The target is an FHA domain-containing protein from a Verrucomicrobiales bacterium, possibly a single domain of it.

Target sequence: MFFLCIYKGKERMIEVERRQIIIGRPSSSLGHPDLNLQPDKNVSRRHARIFLKDGCYWIEDLGSRLGVLVNGLRVKDPRRVTFGDRILIGRTEVRMVSTELQK

Starting design, a 79-residue minibinder: MAEYEKQEDGTIEAEFKVPRREENREKIMRFILITAKKNQVKAEVDLETSENYFTVSFYVSSKEIAENIAKAVLKKFGQ

The site comprises the target strand from Lys10 to Glu15, neighbouring Phe2, Leu4, Glu17 and Val97, and the tail from Ser98 to Leu101. The binder meets it with helix 1 and strand 3. All structures and binding changes are computed predictions, not laboratory measurements. Each variant mutates the reference, the best binder so far.

The first variant changes arginine 30 to tyrosine and alanine 43 to tyrosine. Helix residue Arg30 packs on target Met13 and Val97 and hydrogen-bonds to the Ser98 and Glu100 backbone, while loop residue Ala43 has no steady contact. The variant should bind about as well as the reference, which stays. Tyr30 packs on target Phe2, Thr99 and Gln102, and Tyr43 forms a backbone hydrogen bond with Glu15, so gains may offset losses.

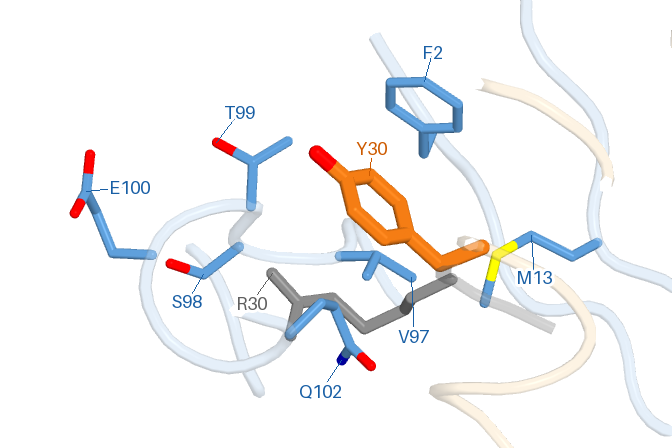
Arginine 30 to tyrosine near target Phe2, Met13 and Val97, with the old side chain gray, the new one orange and target residues blue. Throughout, dashed lines are the polar contacts of just the one model drawn; the text follows the consensus of the predictions, so the two can differ.

Glutamate 48 to arginine alters a strand 3 residue that only grazes target Lys10. Predicted binding strength persists, and the reference is unchanged. Arginine also just brushes Lys10, suggesting that charge matters little here.

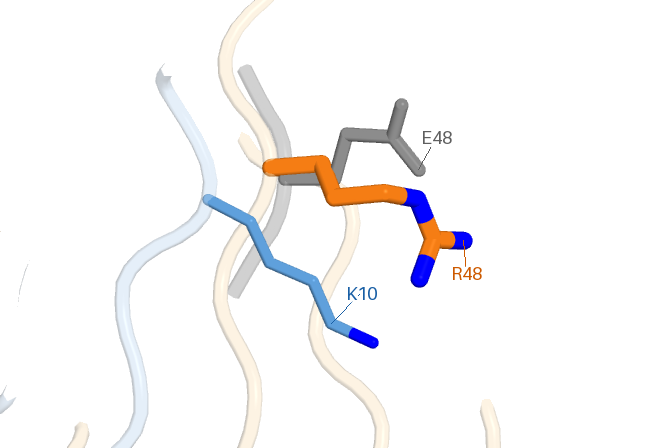
Glutamate 48 to arginine beside target Lys10.

Glutamate 26 to lysine replaces a helix residue resting on target Val97. The change is predicted to reduce affinity and is dropped. Lysine loses that contact and scarcely reaches Met13; its charge may also be unwelcome near target Arg95.

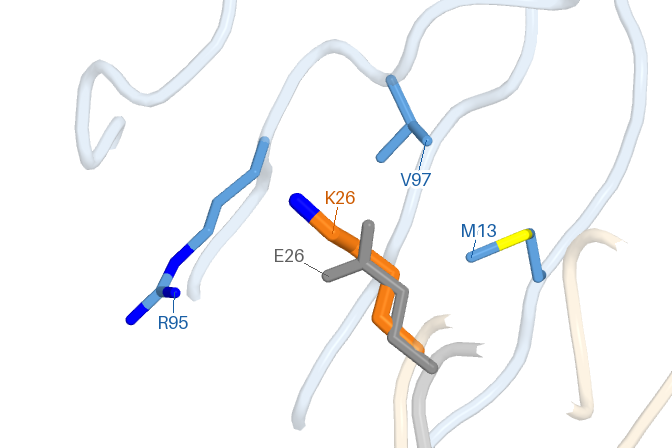
Glutamate 26 to lysine near target Met13, Arg95 and Val97.

Leucine 33 to phenylalanine affects the helix residue lying against target Phe2, Met13 and Ile14. This variant should bind far less tightly and is discarded. No reliable pose emerges, perhaps because the rigid ring cannot fit the space leucine fills.

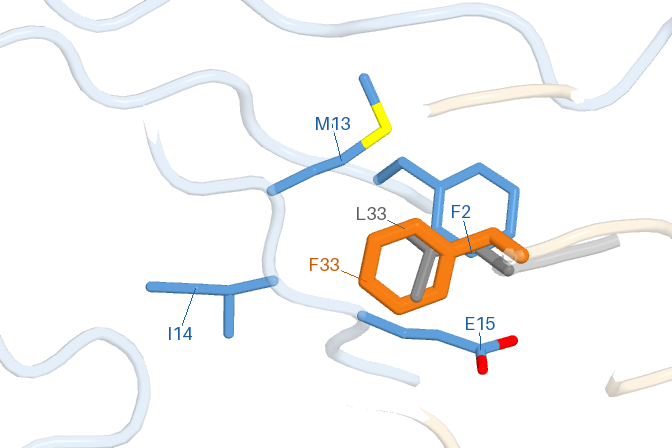
Leucine 33 to phenylalanine among target Phe2, Met13 and Ile14.

Arginine 30 to lysine revisits the residue linking target Met13 and Val97 to the tail backbone. Predicted binding strength grows, and this variant becomes the reference. Lysine keeps arginine's contacts, while binder Glu44 loses its packing and salt bridge with target Arg12. The contacts do not explain the gain.

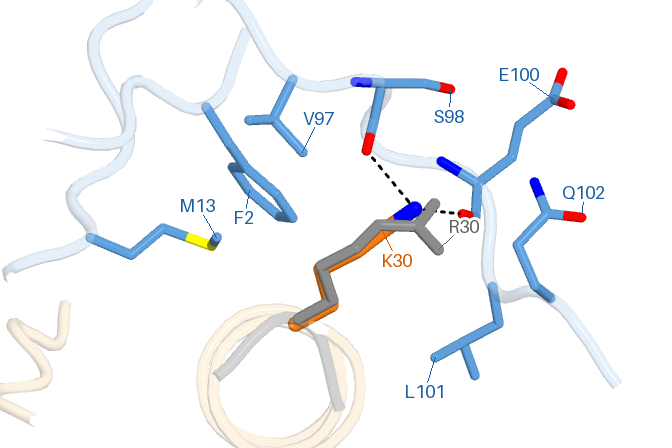
Arginine 30 to lysine near target Met13, Val97, Ser98 and Glu100.

Lysine 30 to glutamine removes the charge from the side chain bonded to the target's Ser98 and Glu100 backbone. The modelled effect on affinity is neutral, and lysine stays. Glutamine loses the Glu100 bond but keeps the other contacts and adds Leu101, so a positive charge appears dispensable.

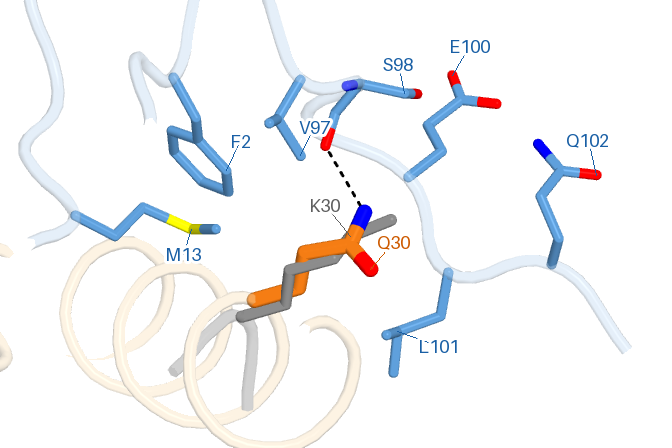
Lysine 30 to glutamine near target Val97, Ser98, Glu100 and Leu101.

The next variant combines arginine 25 to lysine with glutamate 48 to isoleucine. Helix residue Arg25 packs and forms a salt bridge with target Glu11, whereas Glu48 has no steady partner. The variant should bind more tightly, and both mutations are carried forward. Lys25 preserves the Glu11 contacts, and Ile48 packs on target Lys10. That packing is a plausible cause, although this comparison cannot separate the mutations.

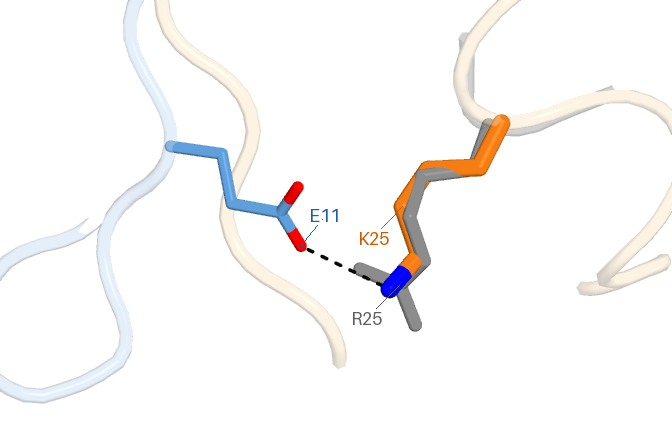
Arginine 25 to lysine beside target Glu11.

Valine 45 to phenylalanine enlarges a strand 3 residue whose backbone hydrogen-bonds to target Met13. Predicted binding strength shrinks sharply, and valine is retained. Phe45 packs on target Arg12 and Met13, but the backbone bond disappears, and binder Leu33 and Glu44 lose contact with target Ile14. The ring probably wedges the paired strands apart.

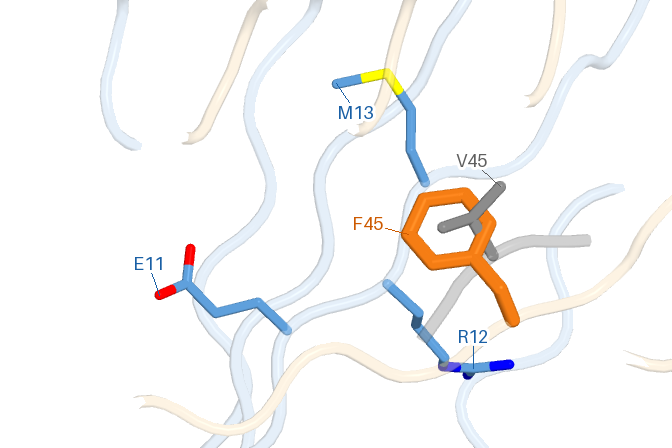
Valine 45 to phenylalanine beside target Glu11, Arg12 and Met13.

Leucine 47 to aspartate is paired with isoleucine 48 to tyrosine. Leu47 makes a backbone hydrogen bond with target Glu11, and Ile48 packs on Lys10. The pair is predicted to reduce affinity greatly and is dropped. Asp47 keeps that bond, adds another to the Glu11 backbone and touches Lys10, while Tyr48 packs on Lys10 and Arg12. However, binder Asp46 loses its salt bridge to target Lys10, and binder Met29 leaves target Leu4. A carboxylate near Glu11 may be costly, but either mutation could be responsible.

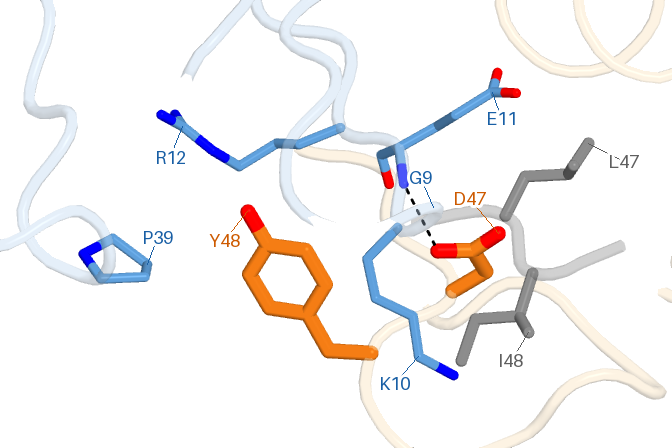
Leucine 47 to aspartate and isoleucine 48 to tyrosine near target Lys10, Glu11 and Arg12.

Leucine 33 to arginine comes with isoleucine 34 to leucine. Leu33 covers target Phe2, Met13 and Ile14, and Ile34 touches Phe2 and Leu101. The variant should bind far more weakly, so neither mutation is kept. Its placement on the target is uncertain. A long, charged side chain on this hydrophobic patch is the likelier problem, though Leu34 is not tested alone.

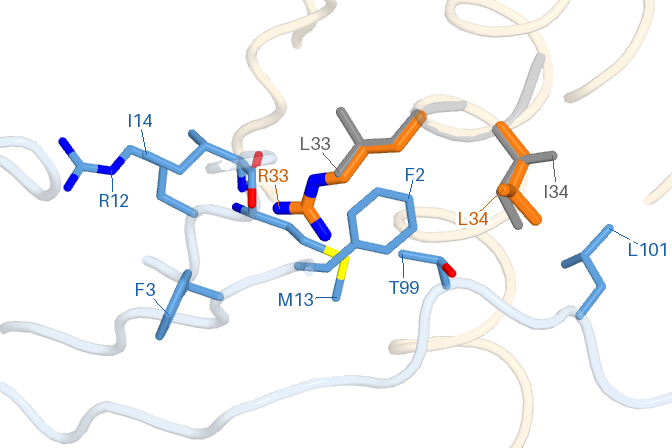
Leucine 33 to arginine and isoleucine 34 to leucine, overlaid on the earlier pose, near target Phe2, Met13, Ile14 and Leu101.

Lysine 25 to asparagine shortens the residue that forms a salt bridge with target Glu11. Computed binding strength holds, and the reference stands. Asparagine hydrogen-bonds to Glu11, suggesting that a neutral polar partner suffices.

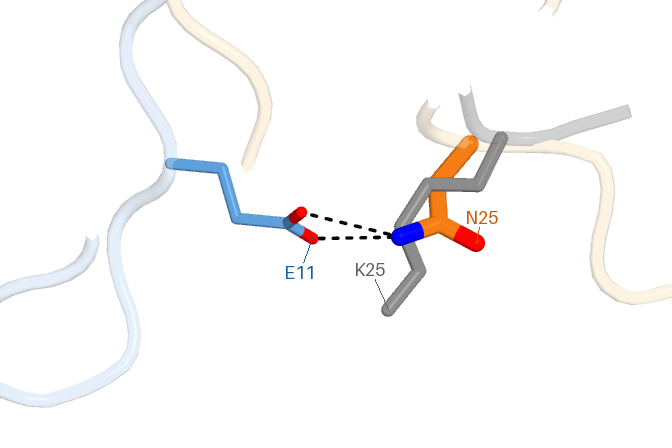
Lysine 25 to asparagine beside target Glu11.

Lysine 30 to glutamine is tested again in the current reference, where lysine touches target Phe2 as well as Met13, Val97 and the tail backbone. The change is predicted to be affinity-neutral and is not adopted. Glutamine gives up Phe2 and the Glu100 bond but gains Leu101, apparently an even trade.

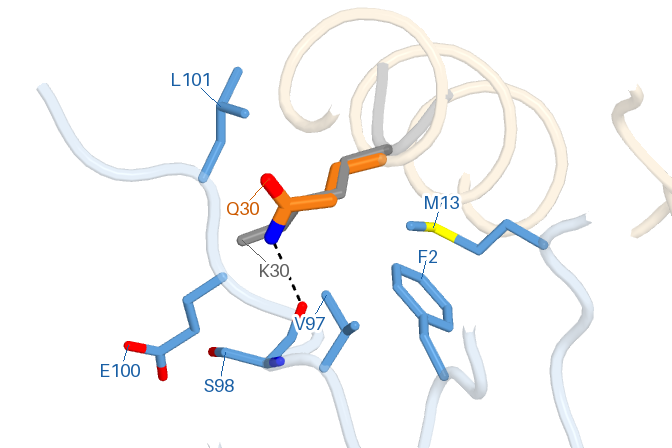
Lysine 30 to glutamine near target Phe2, Met13, Ser98 and Leu101.

Isoleucine 48 to glycine removes the side chain lying on target Lys10. This variant should bind less tightly, so isoleucine remains. Glycine makes no steady contact, and its flexibility may also loosen the strand. The result supports a role for Ile48 in the earlier gain.

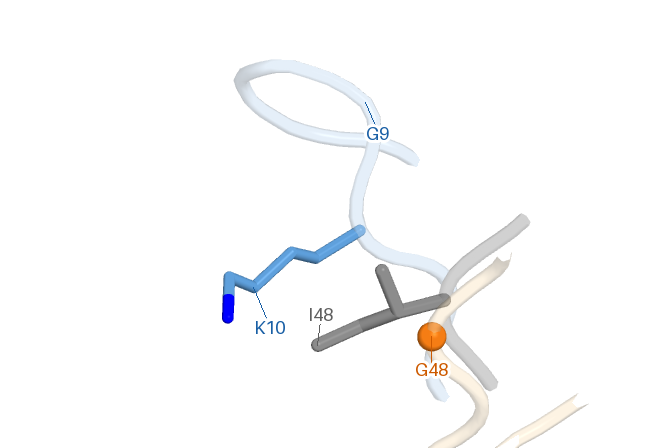
Isoleucine 48 to glycine near target Gly9 and Lys10.

Glutamate 44 to isoleucine alters a strand 3 residue that now touches only target Ile14. Predicted binding strength rises, making this variant the reference. Ile44 packs on both Ile14 and Arg12, and binder Asp46 also gains packing on Arg12. A branched, strand-favoring side chain probably suits Ile14 and the aliphatic stem of Arg12 better than an unpaired carboxylate does.

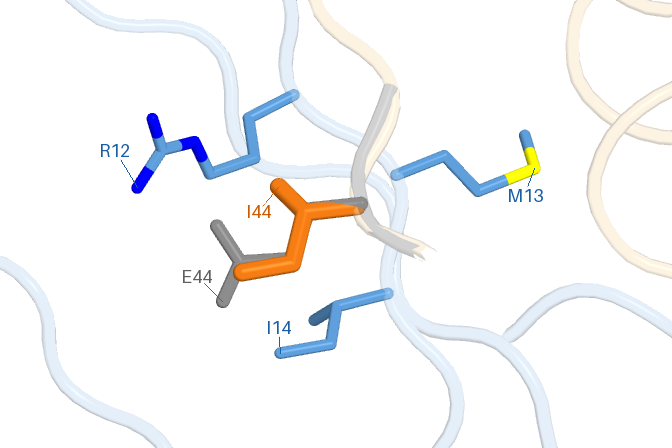
Glutamate 44 to isoleucine near target Arg12, Met13 and Ile14.

Valine 45 to alanine trims the residue paired with the target Met13 backbone. The modelled change is affinity-neutral, and valine stays. Alanine keeps the hydrogen bond, suggesting that this position contributes through its backbone and needs a side chain small enough to allow pairing.

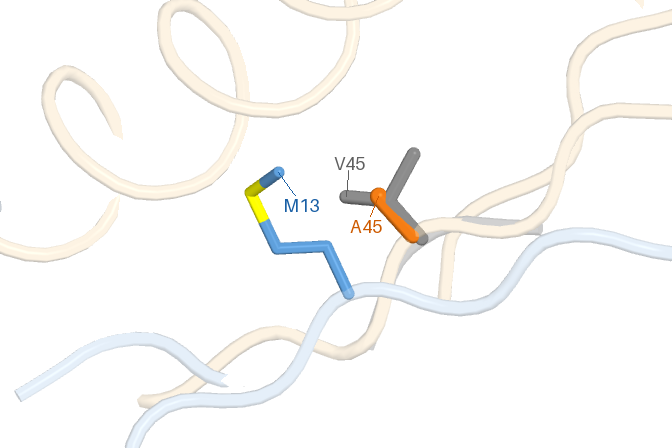
Valine 45 to alanine beside target Met13.

Serine 57 to alanine concerns a strand 4 residue with no steady target contact. The variant should bind about as well as the reference and is not taken forward. Alanine likewise stays clear of the target, which probably explains the result.

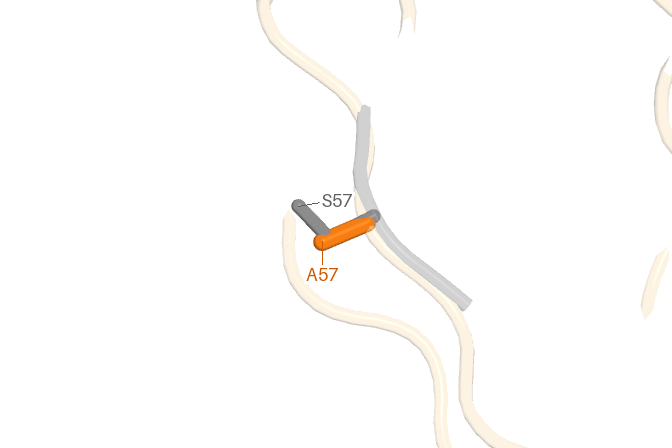
Serine 57 to alanine, with no target residue close enough to be drawn.

The best design carries arginine 25 to lysine, arginine 30 to lysine, glutamate 44 to isoleucine and glutamate 48 to isoleucine. It is predicted to bind far more tightly than the starting design, with a confidently modelled interface.

Final sequence: MAEYEKQEDGTIEAEFKVPRREENKEKIMKFILITAKKNQVKAIVDLITSENYFTVSFYVSSKEIAENIAKAVLKKFGQ

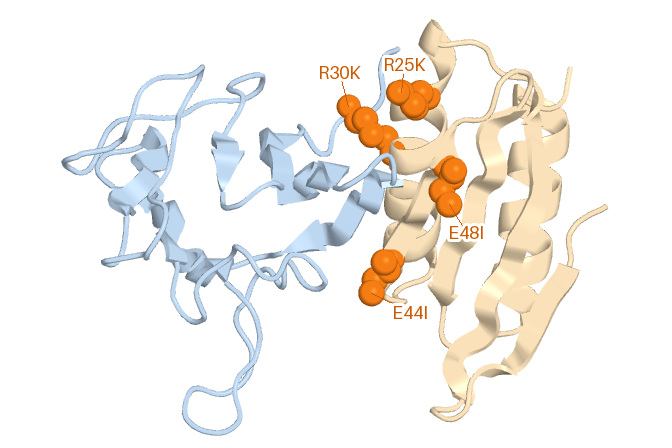
The final complex, with the target pale blue, the binder pale orange and side chains that differ from the start as orange spheres.

The predictions favor a binder that pairs a strand with the target's Glu11 and Met13 backbone and lays a helix across the adjacent hydrophobic patch. On the strand, they favor valine or alanine at position 45, retention of Leu47, and isoleucines at 44 and 48 to pack on target Ile14, Arg12 and Lys10. On the helix, they favor leucine at 33 against target Phe2, Met13 and Ile14, lysine or glutamine at 30 to reach the tail backbone, and a polar partner for Glu11, such as lysine or asparagine, at 25. Binder Met29 and Ile34 add hydrophobic packing, while Lys37 forms salt bridges with target Glu15 and Glu17, and Asp46 with Lys10 and Arg12, although none is varied alone. The predictions disfavor phenylalanine at 33 or 45, lysine at 26, glycine at 48, and the combinations of Arg33 with Leu34 and Asp47 with Tyr48.